Nanobody substitutions at a lysozyme binding site

This site on an Azonexaceae lysozyme mixes charged side chains, hydrophobic patches and exposed loop backbone. A binder has to fit that uneven surface while compensating for the water it strips from polar groups. The binder here is a nanobody (VHH). All structures and binding effects below are inferred by computation, and none has been observed experimentally.

Target sequence: MMIDSGGAAFLAAAIIRKHEGLRLAPYFCPAGKLTVGYGHVILPHEVDLRAGVTAEEAEALMLRDLAWALYAARDVGRVLAGGQAAALASLVFNIGPEAWRGSTIRRMVMAGDMAGAAAQFSRWNKAGGKVLPGLVARRADERHYFEGDLWIG

Starting nanobody: QVQLVESGGGLVQAGGSLTLSCVASGRTISNYDMGWFRQAPGKEREFVAAIQAGSGFTNYADSVKGRFTISRDDAKNTVYLQMNSLKPEETAVYYCAAERPSKYKGPGMVFEYWGQGTQVTVSS

Modelled complex:
């Protein structure tokens, strides 16, 4: 399997760590979901996670969740630049692959309309029915990486 | 497909109580996270309460904690919201919602299934 595991995944993880933050004890996110680590929503069968996680466990959960998010982000029928893939993976990590697959941003990427796609990040700034300043900031950061930066990292 | 029908809304005086029900059909809700949301006129829809599939773990908005209780009866395919000590500012349309659990937070407004809502009016 030939995957650029260094650039896009590394950058996406950095974006996620910055914007999700680290919580070792479970908490409820603004959308009302029981969450731990770097924004991992605890599934019903993940009973052990309700007791909390170590920093190492949080990192492992985040990297596993990111692997799936990055795969979904790249499923667009064209090659993405590292910053584009990282930005989209960070978005998918937050909103989930199902919302991504139905999104206007994905359709624009598939069509090659990268300027249009970049403008779509700001549409994903709500949780629990409210615009959240943290999501506004995250979407702006992701858009910045999506639109290109000569420095990756 | 899951269809959700809310009932139990109505007019109640401040300090009073109501119990909302949400009956699901089409599929069992045993594998679904269930939630209640509300939308007051001119405002964005907001989270009220949620109950996790399987575990039954519950969460509440800070504004209702201690006064509202969400529960589920998977055998009856029904979720409930007991609302006590109601305040006039809680006047809203209340919506039941369902979604399959996901390890990702989601967009925060996209549950897979929504009811049509039930009006709760709290008079002062």
């Amino acid at each position: 399997m030939m995957i650029d595991s260094g650039g896009a995944a590394f950058l996406a993880a950095a974006i996620i760590r910055k914007h999700e933050g680290l919580r070792l004890a479970p908490y409820f996110c603004p959308a009302g979901k029981l969450t731990v680590g770097y924004g991992h929503v605890i599934l019903p069968h993940e009973v052990d996670l309700r007791a909390g996680v170590t920093a190492e466990e949080a990192e492992a959960l985040m990297l596993r969740d990111l692997a799936w998010a990055l795969y979904a982000a790249r499923d667009v029928g064209r090659v993405l630049a590292g910053g584009q893939a990282a930005a989209l993976a960070s978005l998918v990590f937050n909103i989930g692959p199902e919302a991504w697959r139905g999104s206007t941003i994905r359709r624009m990427v598939m069509a090659g309309d990268m300027a249009g796609a970049a403008a779509q990040f700001s549409r994903w700034n709500k949780a629990g029915g409210k615009v959240l300043p943290g999501l506004v900031a995250r979407r702006a950061d992701e858009r910045h990486y999506f639109e290109g930066d000569l420095w990756i990292g | 497909q899951v269809q959700l029908v809310e009932s139990g809304g109505g007019l109640v005086q401040a300090g009073g109580s109501l119990t909302l029900s949400c009956v699901a059909s089409g599929r069992t809700i045993s594998n679904y996270d269930m939630g209640w949301f509300r939308q007051a006129p001119g405002k964005e829809r907001e989270f009220v309460a949620a109950i996790q599939a399987g575990s039954g773990f519950t969460n509440y908005a800070d504004s209702v904690k201690g006064r509202f209780t969400i529960s589920r009866d998977d055998a009856k395919n029904t979720v409930y919201l007991q609302m006590n000590s109601l305040k006039p500012e809680e006047t809203a349309v209340y919506y039941c919602a369902a979604e399959r659990p996901s390890k990702y937070k989601g967009p925060g407004m996209v549950f897979e299934y929504w009811g049509q809502g039930t009006q709760v009016t709290v008079s002062s």

Numbering is sequential along each chain and follows no antibody scheme. Substitutions are always in the binder, and each mutant is made from and compared with the parent sequence, meaning the best design so far.

The first mutant is N59D, in CDR2, where the asparagine rests against target F28 and hydrogen bonds to the backbone of target G32. Relative to the parent sequence, predicted binding is far worse. No reliable bound structure emerges, so the new contacts are unknown. Aspartate cannot donate a hydrogen bond as the amide can, and its charge may be unwelcome beside a backbone carbonyl.

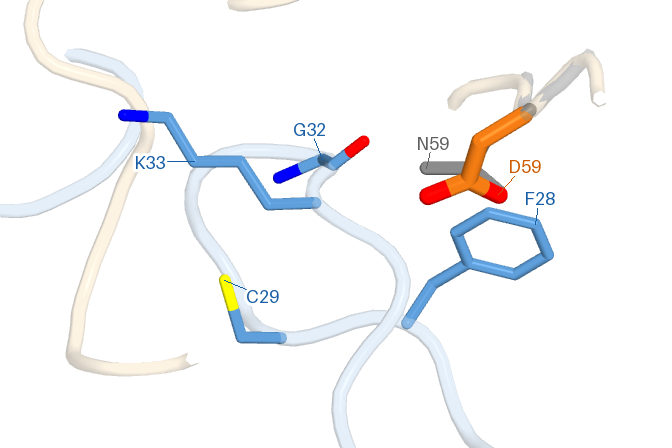
N59D overlaid on the parent pose near target F28, G32 and K33, with the old side chain gray, the new one orange and target residues blue. Only one of the repeated predictions is pictured each time, with dashes for its possible hydrogen bonds; only those that persist from model to model count as bonds in the text.

A50E and G108Q come together. A50 in CDR2 grazes target G32, and G108 in CDR3 lightly brushes target A31 and K126 to G128. The pair leaves predicted binding basically where it was and is not kept. E50 forms a salt bridge with target K33, while Q108 finds no lasting partner. Binder Q52 moves its hydrogen bond from the backbone of target I42 to that of G32, and binder F47 and N59 lose their packing on target G32 and F28. Gains and losses may cancel.

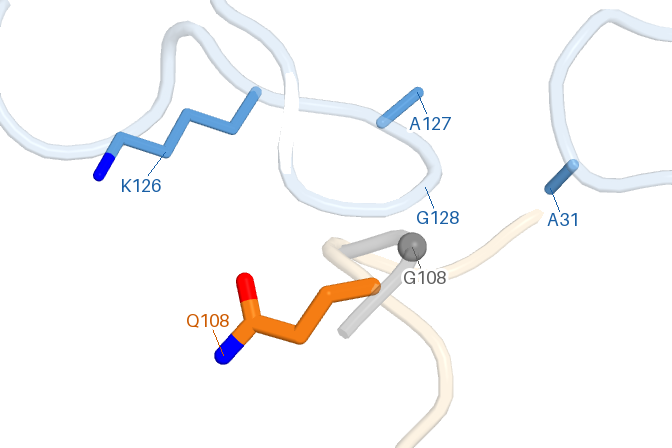
G108Q beside target A31, K126, A127 and G128.

P101D replaces a CDR3 proline that lies against target P44. When it is applied, binding is expected to weaken sharply. The mutant has no dependable placement on the target. Aspartate probably suits this nonpolar contact poorly, and it also frees a backbone that proline restrains.

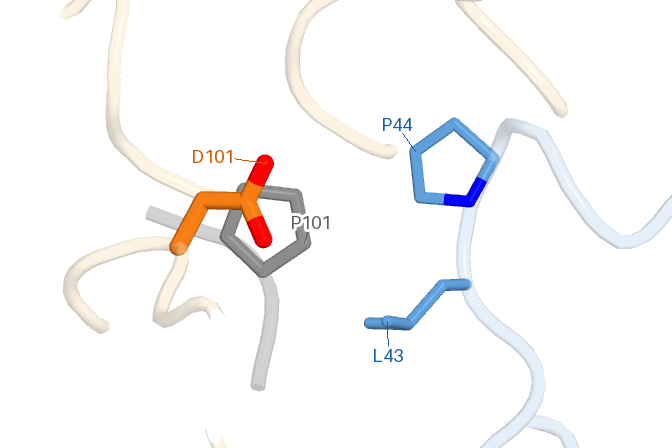
P101D beside target L43 and P44.

Y104F and K105G alter neighboring CDR3 residues. Y104 hydrogen bonds to the backbone of target D65 and packs against target D65, F93, G96 and P97. K105 forms a salt bridge with target E20, touches target C29, G39 and V41, and makes a backbone hydrogen bond with target K33. Set against the parent sequence, this mutant is a much weaker predicted binder. Its contacts cannot be assigned. Loss of the tyrosine hydroxyl, extra flexibility from glycine, or both could be responsible.

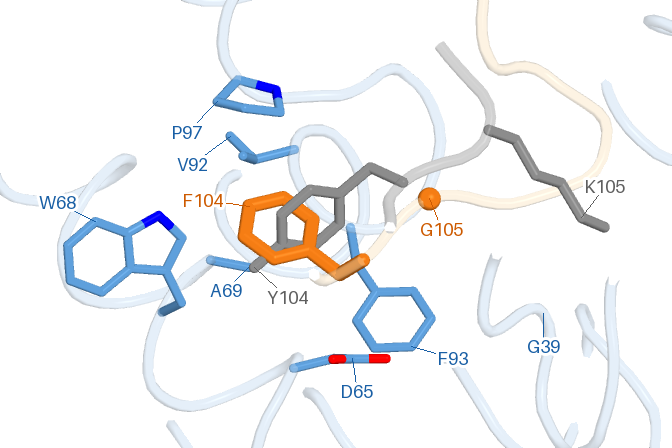
Y104F and K105G with target G39, D65, W68, F93 and P97.

G106V adds a side chain where the CDR3 backbone hydrogen bonds to the backbone of target N94. The mutant is predicted to underperform the parent sequence badly, and no convincing complex forms. Such a close approach between backbones may leave no room for valine, or may need angles that only glycine adopts easily.

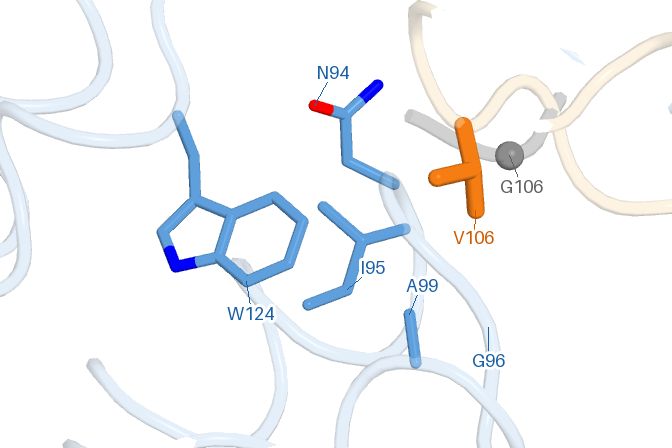
G106V near target N94, I95, G96 and W124.

Y104N puts a small amide in place of the ring that meets target D65, F93, G96 and P97. The binder bearing it is expected to stick far less well than the parent sequence. Its bound position is uncertain. Asparagine can hydrogen bond, but is probably too short to reach the same partner or fill the ring's space.

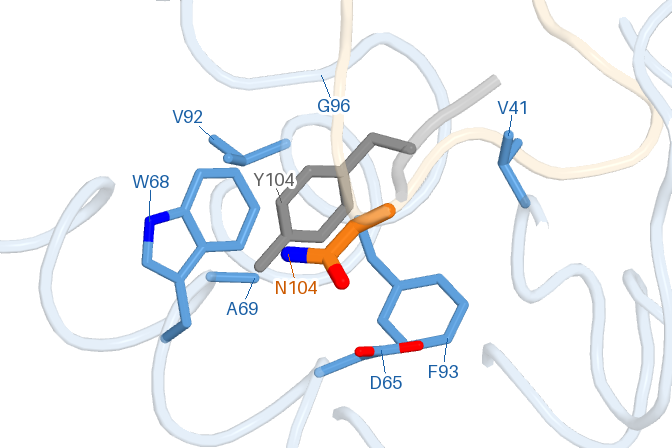
Y104N among target D65, W68, F93 and G96.

S102G removes a CDR3 side chain that only skims target V41 and L43. Compared with the parent sequence, computed binding is far worse, with no trustworthy pose. Those light contacts do not explain so large a loss. Glycine may make the loop too flexible to hold its binding shape.

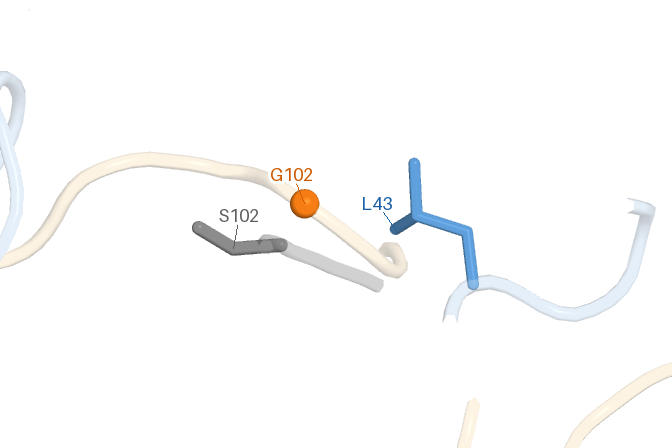
S102G overlaid on the parent pose beside target L43.

Y104R and P107L change both the tyrosine next to target D65 and F93 and a CDR3 proline resting on target I95, A99 and W124. Together they push predicted binding steeply downward, leaving no clear binding geometry. Arginine may bring charge into a largely nonpolar space, and leucine may relax the loop, but their effects cannot be separated.

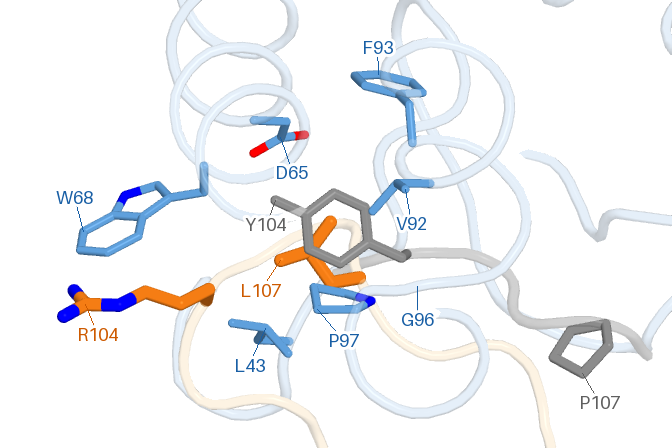
Y104R and P107L overlaid on the parent pose near target D65, W68, F93 and P97.

K103Y replaces a CDR3 lysine that lies along target H40, L43 and D65, forms a salt bridge with that aspartate, and shares a backbone hydrogen bond with target V41. With this substitution, binding is predicted to weaken greatly. The new contacts are unresolved. A bulky ring may crowd this spot and disturb the backbone pairing.

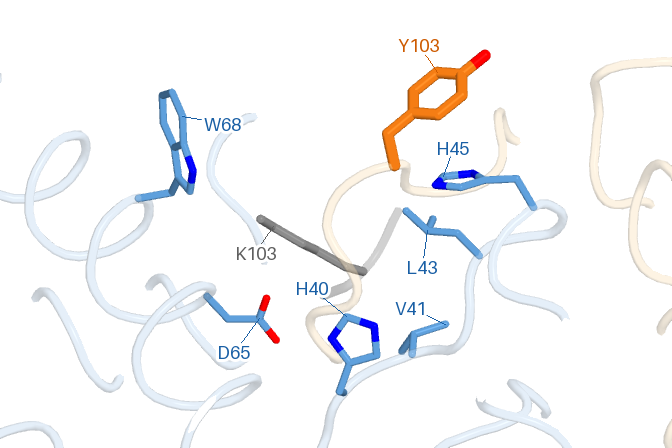
K103Y overlaid on the parent pose near target H40, V41, L43 and D65.

Q52Y is paired with S102V. Q52 in CDR2 hydrogen bonds to the backbone of target I42 and leans on target P44, while S102 sits lightly by target V41 and L43. Against the parent sequence, this mutant is a far weaker binder in the prediction, with no settled orientation. Loss of the glutamine hydrogen bond is a plausible cause, though valine could contribute.

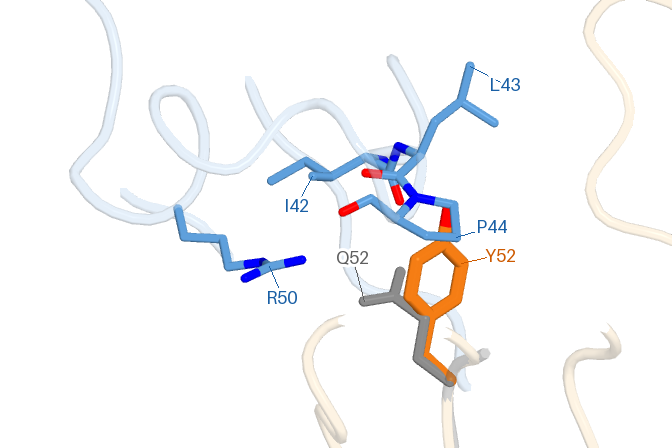
Q52Y overlaid on the parent pose near target I42, P44 and R50.

Q52Y is next combined with Y104S, changing the glutamine at target I42 and P44 and the ring at target D65 and F93. The binder is computed to fall far short of the parent sequence and cannot be placed reliably. Since Y104N alone does similar damage, losing the ring may be enough, and the effect of Q52Y itself remains unknown.

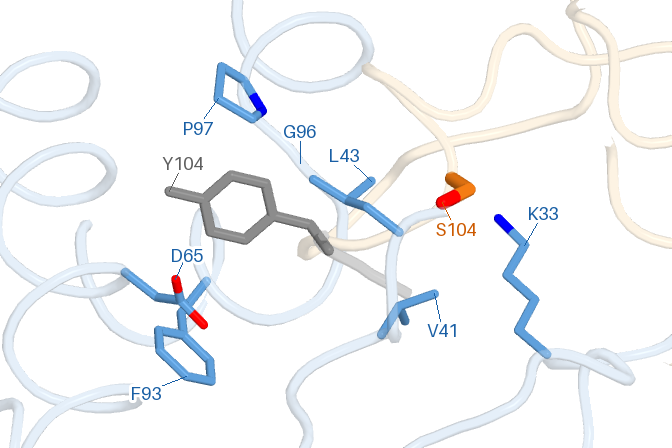
Y104S overlaid on the parent pose near target D65, F93, G96 and P97.

S55V and G106L replace a CDR2 serine in faint contact with target R50 and the glycine paired with target N94. The binder bearing both is predicted to hold the target far less well than the parent sequence, and yields no credible complex. The resemblance to G106V suggests crowding at binder position 106, although S55V is not tested alone.

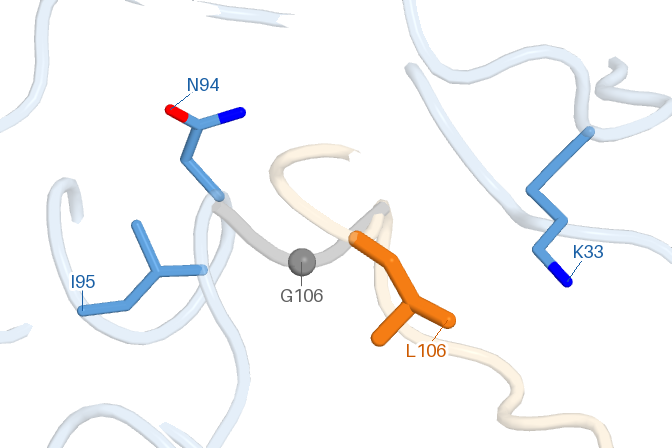
G106L near target K33, N94 and I95.

K103P puts proline in place of the lysine that pairs with the backbone of target V41 and forms a salt bridge with target D65. Predicted binding is better than that of the parent sequence, and this mutant becomes the new parent. P103 gives up the salt bridge but keeps the backbone hydrogen bond and still touches target D65. Elsewhere, binder Q52 gains a hydrogen bond to target R50, and binder E44 and M109 meet target K130 and A127, respectively. Proline probably holds the loop near its bound shape. This also suggests that K103Y suffers from its shape more than from the missing charge.

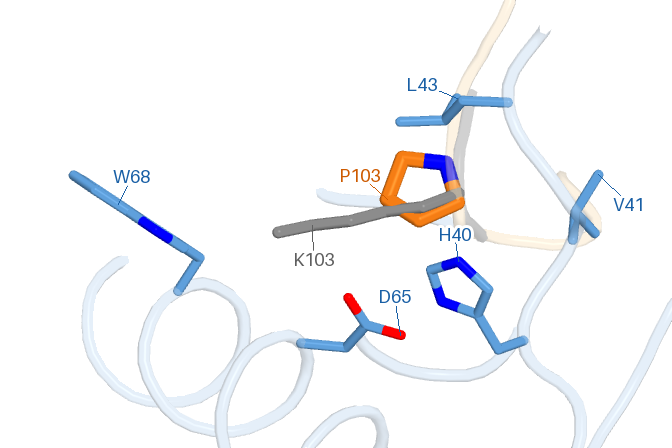
K103P with target H40, V41, L43 and D65.

G54I and F111Y are made on this background. G54 in CDR2 has no consistent target contact, and F111 in CDR3 lies against target K33. The pair pushes predicted binding upward, and both are carried forward. I54 has no steady partner at this stage, and Y111 only grazes target A31 and K33. The contacts do not explain the gain, and neither substitution can be credited alone.

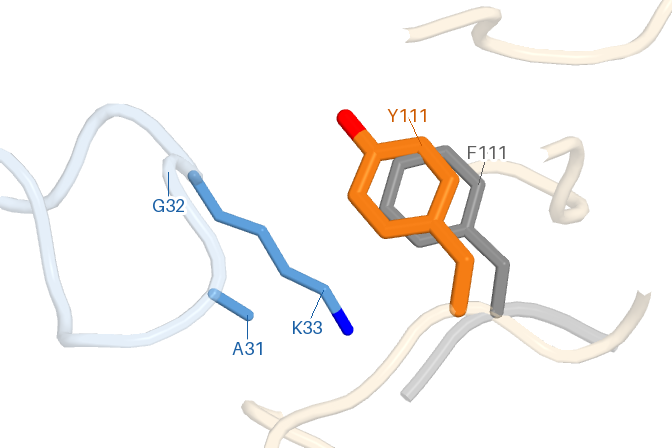
F111Y beside target A31, G32 and K33.

P103G and P107D replace the proline at target V41 and D65 and the proline on target I95, A99 and W124. When both are applied, binding is expected to weaken severely, so the parent sequence stands. No well-defined complex is found. Removing both rings probably loosens CDR3, and aspartate may be costly to bury against a hydrophobic patch.

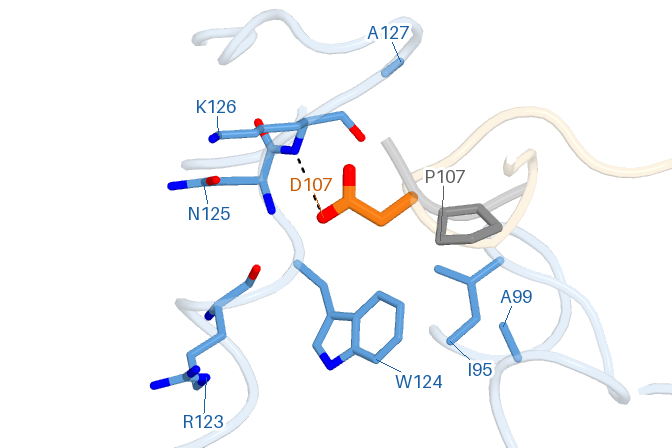
P107D near target I95, A99, W124 and A127.

S102T and K105S change the serine that skims target V41 and L43 and the lysine that reaches past target C29, G39 and V41 to target E20. Set against the parent sequence, this mutant is a stronger predicted binder, and both substitutions are kept. T102 lightly touches target K33, V41 and L43, while S105 loses the salt bridge and just brushes target G39, V41 and N94. Binder P107 shifts from target A99 and W124 to A127. Threonine may stiffen the loop, or the lysine's salt bridge may not repay the cost of burying its charge. Either way, lysine is dispensable in this background, so its charge is a doubtful explanation for the Y104F and K105G result.

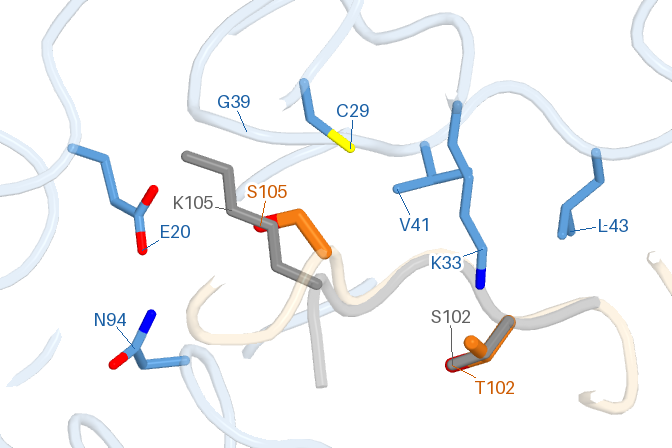
K105S and S102T with target E20, K33, G39, V41, L43 and N94.

The best design overall carries G54I, S102T, K103P, K105S and F111Y. It is predicted to bind far better than the starting nanobody, with moderate confidence in the modelled interface.

Final sequence: QVQLVESGGGLVQAGGSLTLSCVASGRTISNYDMGWFRQAPGKEREFVAAIQAISGFTNYADSVKGRFTISRDDAKNTVYLQMNSLKPEETAVYYCAAERPTPYSGPGMVYEYWGQGTQVTVSS

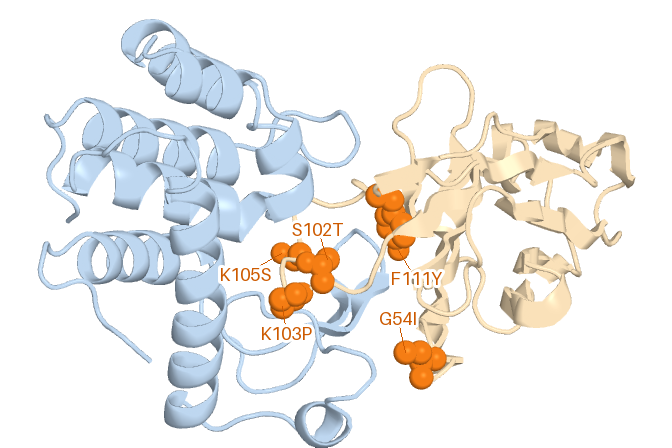
The final complex, with the target pale blue, the binder pale orange and side chains that differ from the start as orange spheres.

The predictions favor a compact, restrained CDR3 that hydrogen bonds to the target's backbone. Binder P103 pairs with target V41, binder G106 with target N94, and binder Y104 with target D65, its ring also covering target F93, G96 and P97. Prolines at binder positions 101 and 107 supply nonpolar contact with target P44 and I95. Threonine at 102 and serine at 105 are favored as a pair.

Around this core, binder E99 forms a salt bridge with target K33. In the final model, binder Y111 lies against the same lysine and hydrogen bonds to the backbone of target A31, and binder I54 now reaches target P44. The polar binder residues Q52 and S55 hydrogen bond to target R50, while binder F47, F57 and a neutral N59 cover the target surface around F28, G32 and L34.

The predictions argue against aspartate at binder positions 59 and 101, glycine at 102, tyrosine at 103, replacing Y104, and bulky side chains at 106. Replacing Q52 or P107 also looks risky, though that evidence comes only from combined substitutions. Salt bridges alone are a poor guide here: the mutant that adds one makes no predicted progress, while two of the improved mutants each give one up.